# Mutating a helical minibinder against Suden_0039

The target is the bacterial nucleotide-binding protein Suden_0039, or possibly one domain of it, and the binder is a helical minibinder of 90 residues.

Target sequence: MAKEYSFDISAKIDMQSFKNAINLVDKEVANRYDFKGTTYEVDYKEKDKLLVMVASSDNKLDALKDIVITKLLKQNLSSKVLEEQKTENSSGNNRKVTFKIVDYIESKEAKKIAAEIKNLKLKVTAQIEGDSIRVKGAKLDDLQKVIATIRSMEWEAPLVFENMR

Starting binder: MTLAEEYSERMAELAEKQLDAIVELVERAKSEEIRRRALALGGKLLSDIQKDFLDIASATDDEQARENLKVYFKLAERRIERFREEFRNQ

Co-folded model of the target and the binder:
């Protein structure tokens, strides 16, 4: 009997994990000695899908960025969920950075992923469905090879591989 | 989370606590000599962290754990360098 396996490639963010990561950032910055007495802000604008951060210098702003990366990793989130939009001056000689929260795969990139799957010349199909890619095949080993290959390549989107069935 | 991934996260937490202590020493130092020595201790800590991360990376075949260790080390290195820059710019 032929059984068909499938999984999805997407950039969906587990928002509870993301909120947990931001809470951990807040806790660390509040306890870090190097931020005491300085202006700083970490503002997650959920409805706008933005993360806005302020610090008293470029060095401290970079420290905030690194703290965010660390906490995202602890929540099993890629740093690619944040796309830096701009850094600019803020009041009081402060520096402000705005990040867009990326929870999608660009259409052009989705087509590239599908093409790379086809180039493996495995008996699998890759179908773009909205902002995700469904991969189907008769052999679980083939699907695992697809996952390993796509994961080993560089992509702009924060890819997740889920719903193996 | 695999055991290797959990171990990597625990290693990174310990490294961060040590870096916190070094940073506090630099900020509280009352003399340039003590501040300079605290920064040198930070450099030695980075060397020790790198060795520990390399030992773990060579002992596991978990590619995700290896990648996480590389990120954690790079971030620790950046943290120490930022404080060196602030010291030079006094």
């Amino acid at each position: 009997m032929a059984k068909e396996y499938s999984f999805d490639i997407s950039a969906k963010i587990d928002m509870q994990s993301f909120k947990n990561a931001i809470n951990l950032v807040d806790k660390e910055v509040a306890n870090r000695y190097d931020f005491k007495g300085t202006t700083y802000e970490v503002d997650y604008k959920e409805k706008d899908k933005l993360l806005v951060m302020v610090a008293s210098s470029d060095n401290k702003l970079d420290a905030l960025k690194d703290i965010v990366i660390t906490k995202l990793l602890k929540q099993n989130l890629s740093s690619k969920v944040l796309e830096e939009q701009k850094t600019e001056n803020s009041s009081g000689n402060n520096r402000k950075v705005t990040f867009k929260i990326v929870d999608y795969i660009e259409s052009k990139e989705a087509k590239k992923i599908a093409a790379e799957i086809k180039n493996l010349k495995l008996k699998v199909t890759a179908q773009i469905e909205g902002d995700s890619i469904r991969v189907k095949g008769a052999k679980l080993d083939d699907l695992q090879k697809v996952i390993a290959t796509i994961r080993s390549m560089e992509w702009e989107a924060p890819l997740v591989f889920e719903n193996m069935r | 989370m695999t055991l290797a991934e959990e171990y990597s996260e625990r290693m990174a937490e310990l490294a961060e606590k040590q870096l916190d202590a070094i940073v506090e020493l630099v900020e509280r130092a009352k003399s340039e000599e003590i501040r300079r020595r605290a920064l040198a201790l930070g450099g030695k800590l980075l060397s020790d962290i790198q060795k520990d991360f390399l030992d773990i990376a060579s002992a596991t075949d978990d590619e995700q754990a290896r990648e996480n260790l590389k990120v954690y080390f790079k971030l620790a290195e950046r943290r120490i360098e930022r404080f060196r820059e602030e010291f030079r710019n006094q």

The site is mostly helical and rich in charge. One stretch of the target contributes Glu28, Arg32, Tyr33 and Asp34, and another runs from Asn59 to Asn76, including Lys60, Asp66, Thr70, Leu73 and Lys74. The binder meets them with its first and third helices.

All structures and effects on binding here are a model's predictions, presumably reasonable ones, and none has been measured. Each design adds mutations to the reference, meaning the best binder so far.

## 1. Glu27Tyr

Of the starting binder and the Glu27Tyr variant, the variant is predicted to be the far better binder. In helix 1, Glu27 only rests against the target's Tyr33. Tyrosine keeps that contact, extends it to the target's Asp34 and hydrogen-bonds to its Lys60. The ring probably offers a broader packing surface while removing a negative charge near Asp34. This design becomes the reference.

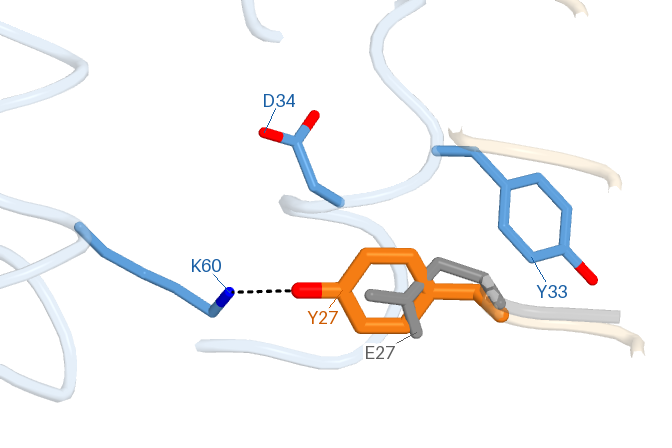
Glu27Tyr beside the target's Tyr33, Asp34 and Lys60, with the old side chain in gray, the new one in orange and target residues in blue. Here and below, any dashes link polar atoms that lie close in one sampled model; some don't hold up in repeat predictions, and the text doesn't count them.

## 2. Val71Lys + Arg79Gln

Our calculations indicate that Val71Lys + Arg79Gln strongly disfavors complex formation. Both positions lie in helix 3. Lysine still touches the target's Leu73, but puts a charge against a hydrophobic side chain. Gln79 relieves the like-charge pairing with the target's Arg32, yet gives up the packing there and moves to the target's Ala63.

Elsewhere, the binder's Glu16 gains salt bridges, while its Glu13 loses the bridge to the target's Lys74 and its Tyr27 loses the bond to Lys60. Either mutation could be responsible, and neither is kept.

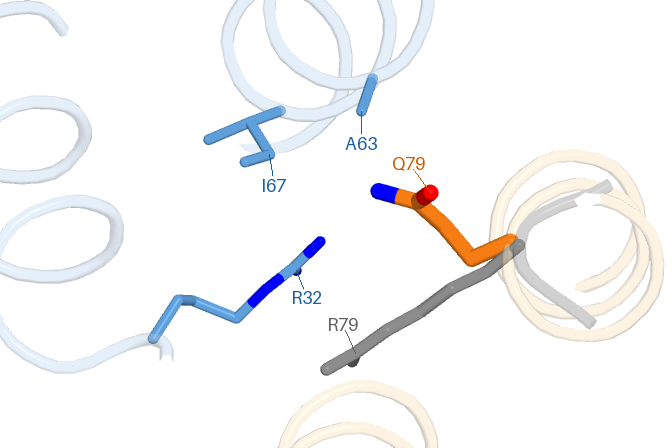
Arg79Gln with the target's Arg32, Ala63 and Ile67.

## 3. Glu9Pro + Val23Ala + Leu75Glu

Carrying Glu9Pro + Val23Ala + Leu75Glu, the binder is expected to attach much less firmly. In helix 1, Pro9 only grazes the target's Lys74, and proline tends to disrupt a helix. Ala23 loses valine's contact with the target's Asp34. In helix 3, Leu75 lies against the target's Asp66, Ile69 and Thr70, whereas glutamate retains only Asp66 and brings a like charge to it. All three are plausible liabilities that this design cannot separate. The reference stands.

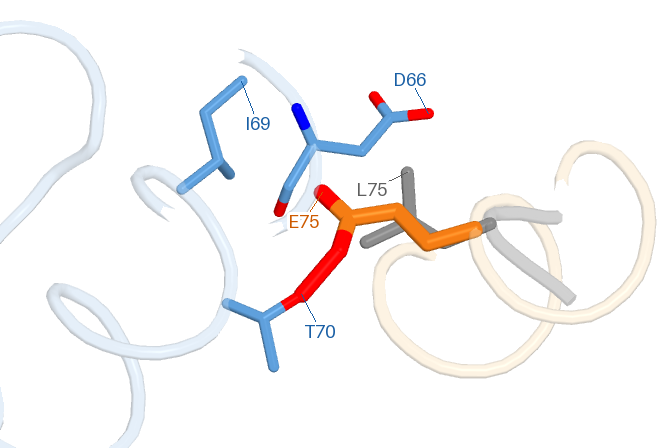
Leu75Glu with the target's Asp66, Ile69 and Thr70.

## 4. Leu75Ala

Variant Leu75Ala is predicted to be roughly affinity-preserving. Alanine still touches the target's Asp66 but no longer reaches Ile69 or Thr70. The binder's Val23 contact and the hydrogen bond from its Tyr27 to the target's Lys60 also disappear, while its Glu16 gains a salt bridge to the target's Lys71.

Leucine's bulk therefore seems dispensable, which suggests that lost packing at 75 alone does not explain design 3. With no clear gain, the reference keeps Leu75.

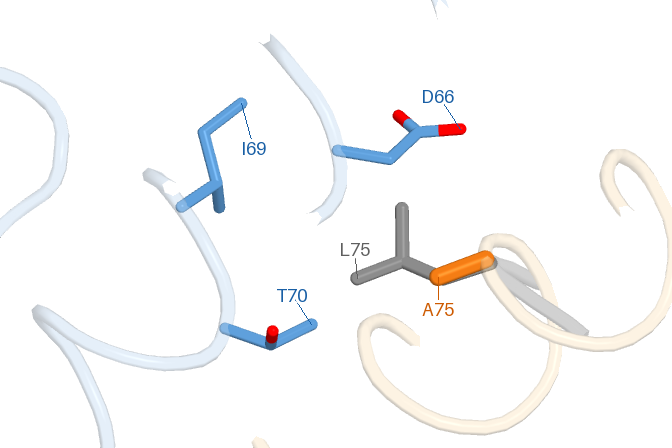
Leu75Ala with the target's Asp66, Ile69 and Thr70.

## 5. Tyr27Arg

Modelled binding after Tyr27Arg deteriorates sharply. Arginine still lies against the target's Tyr33, but loses Asp34 and replaces the hydrogen bond to Lys60 with a like-charge approach. Design 4 loses that bond at no evident cost, so the missing ring and the repulsion are likelier causes. Both glutamate and arginine fare worse here than tyrosine, pointing to a preference for an uncharged aromatic side chain. Tyr27 stays.

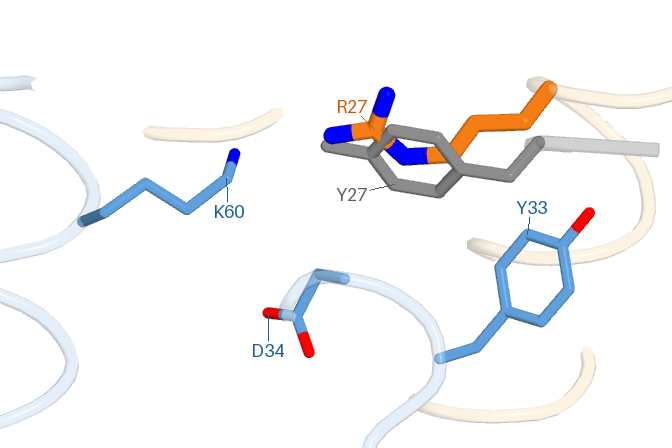
Tyr27Arg with the target's Tyr33, Asp34 and Lys60.

## 6. Glu5Leu

With Glu5Leu, the binder is expected to bind more tightly. Neither residue makes a steady target contact from this position early in helix 1. Elsewhere, the binder's Glu16 gains a salt bridge to the target's Lys74, and its Arg82 loses a backbone hydrogen bond to Asn59. Both changes also occur in design 2, so the contacts do not explain the gain. Leucine may stabilize the helix or ease the crowding of negative charges along it. The reference now carries Glu5Leu + Glu27Tyr.

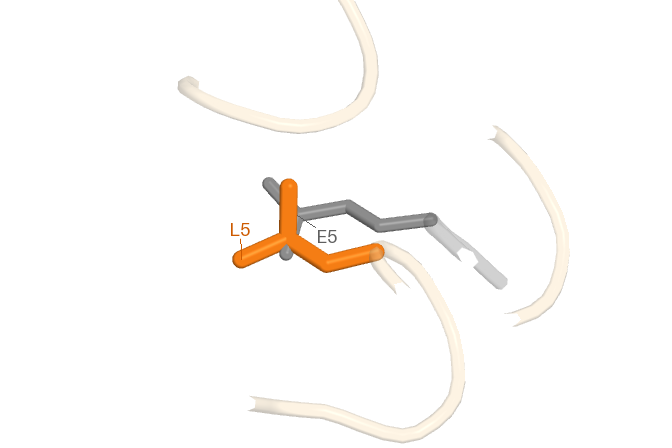
Glu5Leu, with no target residue close enough to be drawn.

## 7. Glu63Tyr + Phe83Tyr

Between the reference and the Glu63Tyr + Phe83Tyr variant, neither is clearly the better predicted binder. The binder's position 63, in helix 3, has no steady target contact before or after. Further along, Tyr83 preserves phenylalanine's packing on the target's Asp34 and adds a hydrogen bond to it. An exposed hydrogen bond may be worth little because it replaces bonds to water, although the two mutations could also offset each other. Neither is adopted.

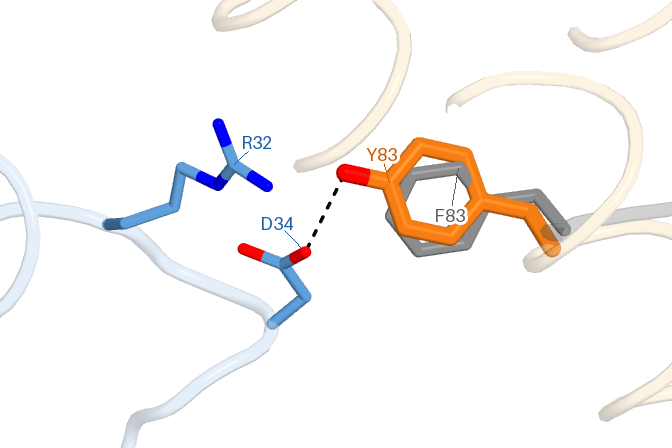
Phe83Tyr with the target's Arg32 and Asp34.

## 8. Glu9Ile + Arg28Lys

The calculations indicate that Glu9Ile + Arg28Lys favors complex formation. Both helix 1 positions keep their partners: Ile9 lies against the target's Lys74, and Lys28 against its Tyr33. Isoleucine may suit the hydrocarbon stem of Lys74 better than glutamate does, while Arg28Lys conserves a long, positive side chain beside the ring. The unchanged contacts do not show which mutation helps. Both enter the reference.

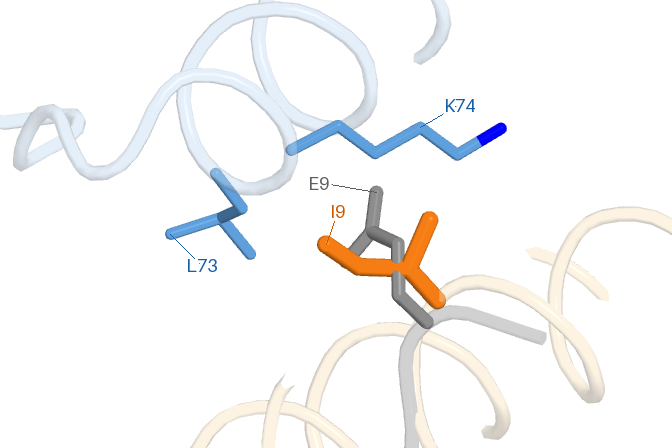
Glu9Ile with the target's Leu73 and Lys74.

## 9. Glu24Gln + Lys28Arg + Arg79Pro

With Glu24Gln + Lys28Arg + Arg79Pro, the binder is predicted to attach far less firmly. In the reference, its Glu24 and Lys28 touch the target's Tyr33, and its Arg79 touches Arg32. The variant cannot be placed reliably on the target, so its contacts are unknown.

Proline is the main suspect, since it removes a backbone hydrogen-bond donor within helix 3. Glu24Gln is a milder change and Arg28 is compatible with earlier references, but none is tested alone here. All three are discarded.

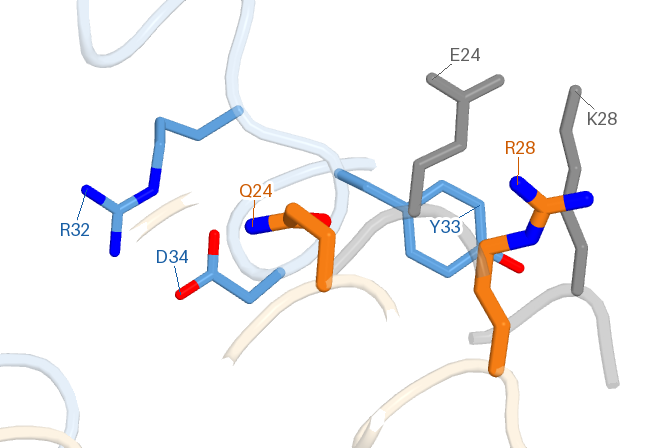
Glu24Gln and Lys28Arg with the target's Arg32, Tyr33 and Asp34.

## 10. Asp20Asn + Leu75Asp + Phe83Met

The model classes Asp20Asn + Leu75Asp + Phe83Met as affinity-lowering. In helix 1, Asn20 turns a like-charge pairing with the target's Glu28 into a hydrogen bond, which looks favorable. However, Asp75 trades packing on the target's Asp66 and Ile69 for a contact with Thr70 and places its charge near Asp66. Met83 has no steady contact where phenylalanine reaches the target's Asp34. These helix 3 changes probably outweigh any benefit at position 20. The reference is unchanged.

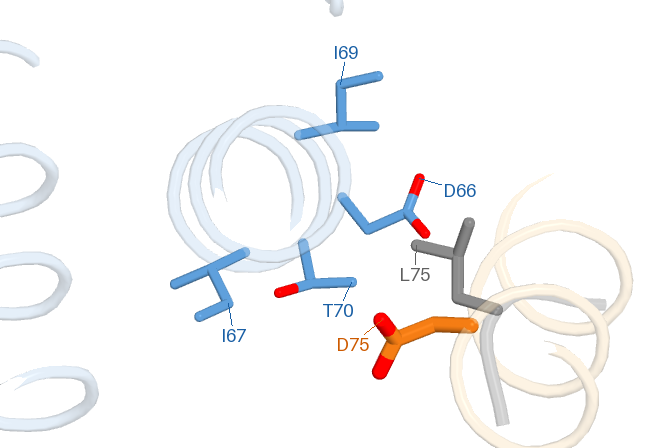
Leu75Asp with the target's Asp66, Ile67, Ile69 and Thr70.

## 11. Arg82Gln

Predicted binding after Arg82Gln deteriorates greatly. From helix 3, arginine lies along the target's Asn59, Asp62 and Ala63, hydrogen-bonds to the Asp62 backbone and forms a salt bridge with Asp66. The shorter, neutral glutamine manages only a hydrogen bond to the Asn59 backbone. As a single mutation, this is good evidence that the target's acidic patch favors arginine's reach and positive charge. Arg82 is retained.

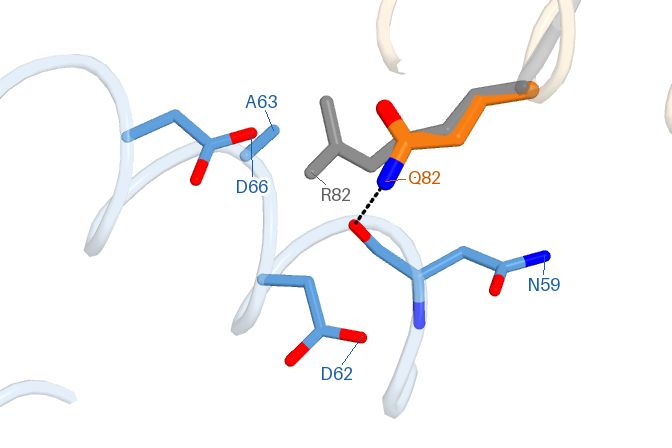
Arg82Gln with the target's Asn59, Asp62, Ala63 and Asp66.

## 12. Glu16Arg

With Glu16Arg, the binder is expected to bind much less tightly. In helix 1, Glu16 sits near the target's Glu28 but forms salt bridges with its Lys71 and Lys74. Arginine pairs with Glu28 and reaches the target's Asp66, Ile67 and Thr70, at the price of those bridges and of like-charge approaches to its Arg32 and Lys71.

The whole binder shifts, and its Tyr27 comes away from the target's Tyr33 and Asp34. Fixing one repulsion apparently creates others and displaces valuable packing. The reference keeps Glu16.

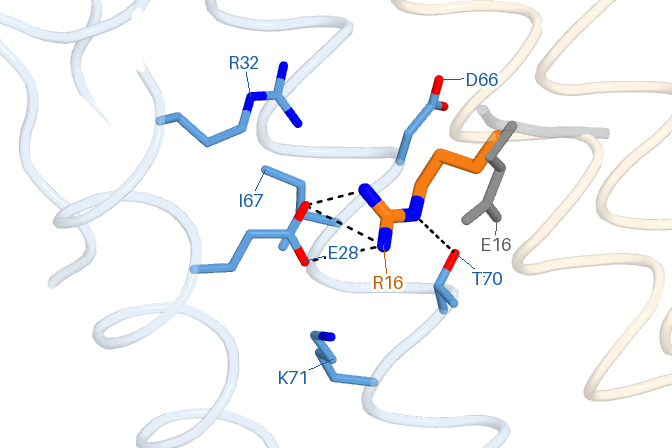
Glu16Arg, with the old binder laid onto the new pose, beside the target's Glu28, Arg32, Asp66, Ile67, Thr70 and Lys71.

## 13. Lys28Tyr + Asn68Gln + Leu75Asp

Of the reference and the Lys28Tyr + Asn68Gln + Leu75Asp variant, the reference is by far the better predicted binder. There, the binder's Lys28 rests on the target's Tyr33, its Asn68 brushes Leu73, and its Leu75 lies against Asp66 and Ile69. No trustworthy arrangement emerges for the variant, so contacts cannot explain the loss. Every design with an acid at 75 fares worse, consistent with repulsion from the target's Asp66, though each carries other mutations too. Nothing is carried forward.

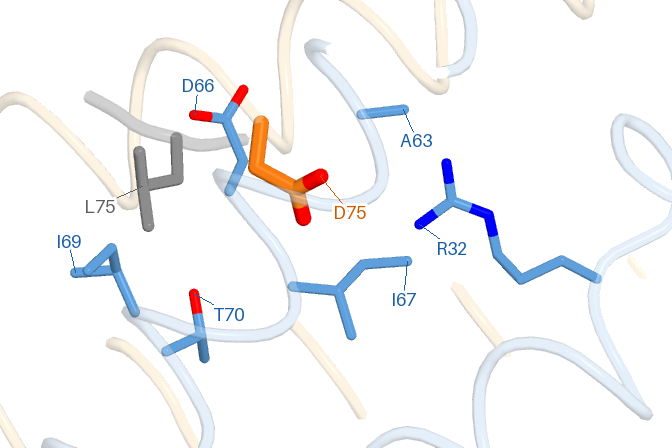
Leu75Asp with the target's Arg32, Ala63, Asp66, Ile67, Ile69 and Thr70.

## 14. Glu13Asp + Val26Ala + Leu75Ala

Our calculations indicate that Glu13Asp + Val26Ala + Leu75Ala favors complex formation. In helix 1, the shorter Asp13 keeps the salt bridge to the target's Lys74, and position 26 makes no steady target contact either way. Ala75 stays against the target's Asp66 and releases Ile69.

The binder's Val23 contact is lost, but its Met1 now touches the target's Asn76, its Tyr72 reaches Lys74, and its Glu85 hydrogen-bonds to Asn59. Smaller side chains may let the helices settle differently. Leu75Ala alone is neutral in design 4, so the gain may come from the other mutations or from the combination. All three join the reference.

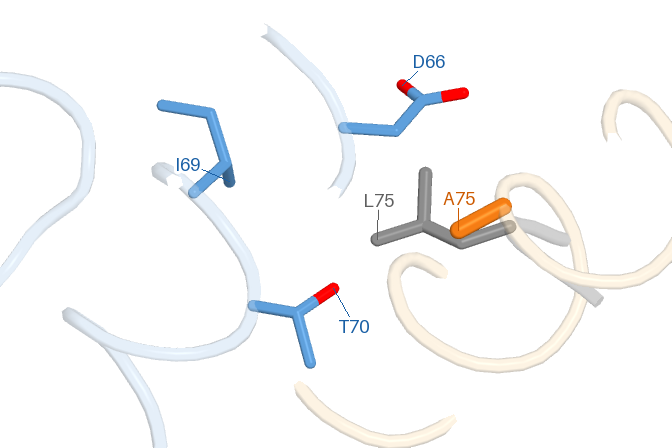
Leu75Ala with the target's Asp66, Ile69 and Thr70.

## 15. Tyr27Lys + Tyr72Leu

Carrying Tyr27Lys + Tyr72Leu, the binder is predicted to attach much less firmly. Lys27 keeps the target's Tyr33 but loses Asp34. In helix 3, Leu72 keeps the target's Thr70 and Leu73 but loses Lys74. The pose shifts, and the binder's Glu24 and Lys28 both leave the target's Tyr33. The result echoes Tyr27Arg, so losing the ring at 27 may be explanation enough, and the cost of Tyr72Leu remains uncertain. The reference keeps both tyrosines.

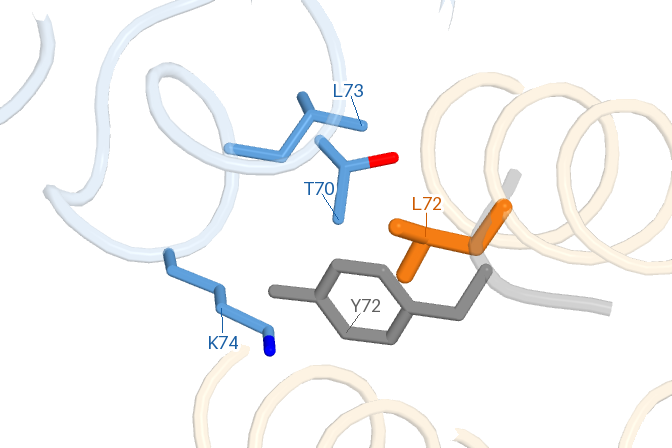
Tyr72Leu with the target's Thr70, Leu73 and Lys74.

## What the target wants from a binder

The best binder is design 14, which differs from the start by Glu5Leu + Glu9Ile + Glu13Asp + Val26Ala + Glu27Tyr + Arg28Lys + Leu75Ala. It is predicted to bind far better than the starting binder, with a confidently modelled interface.

Final binder: MTLALEYSIRMADLAEKQLDAIVELAYKAKSEEIRRRALALGGKLLSDIQKDFLDIASATDDEQARENLKVYFKAAERRIERFREEFRNQ

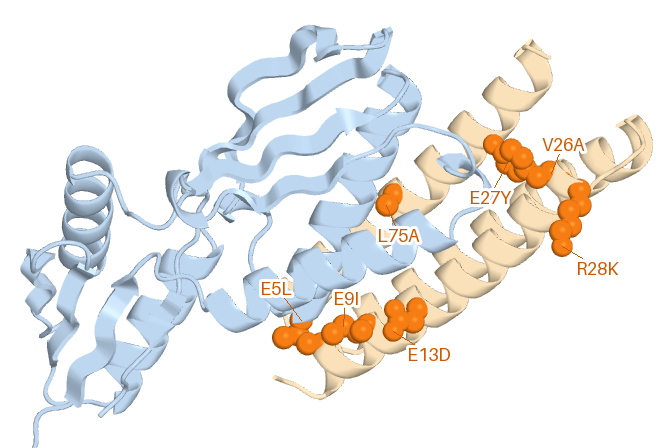
The final complex, with the target in pale blue, the binder in pale orange and side chains that differ from the start as orange spheres.

The predictions most clearly favor three binder residues, each tested by single mutation: an aromatic Tyr27 against the target's Tyr33 and Asp34, a long, positive Arg82 reaching its Asp66, and an acidic Glu16 near its Lys74. They also favor leucine over glutamate at binder position 5, despite its lack of steady contact.

The supporting positions are less well isolated. The best design sets Ile9 and an acidic residue 13 against the target's Lys74, Glu24 and Lys28 against its Tyr33, and Val71 and Tyr72 against its Leu73. The binder's Arg78 adds a salt bridge to the target's Asp66, and position 75 next to it accepts an uncharged leucine or alanine.

The predictions argue against charge at binder position 27, arginine at 16 and glutamine at 82, and more tentatively against acids at 75 and prolines within the contacting helices. They also favor judging a like-charge pair by its surroundings, since the binder's Glu16 and Arg79 each retain one in the best design.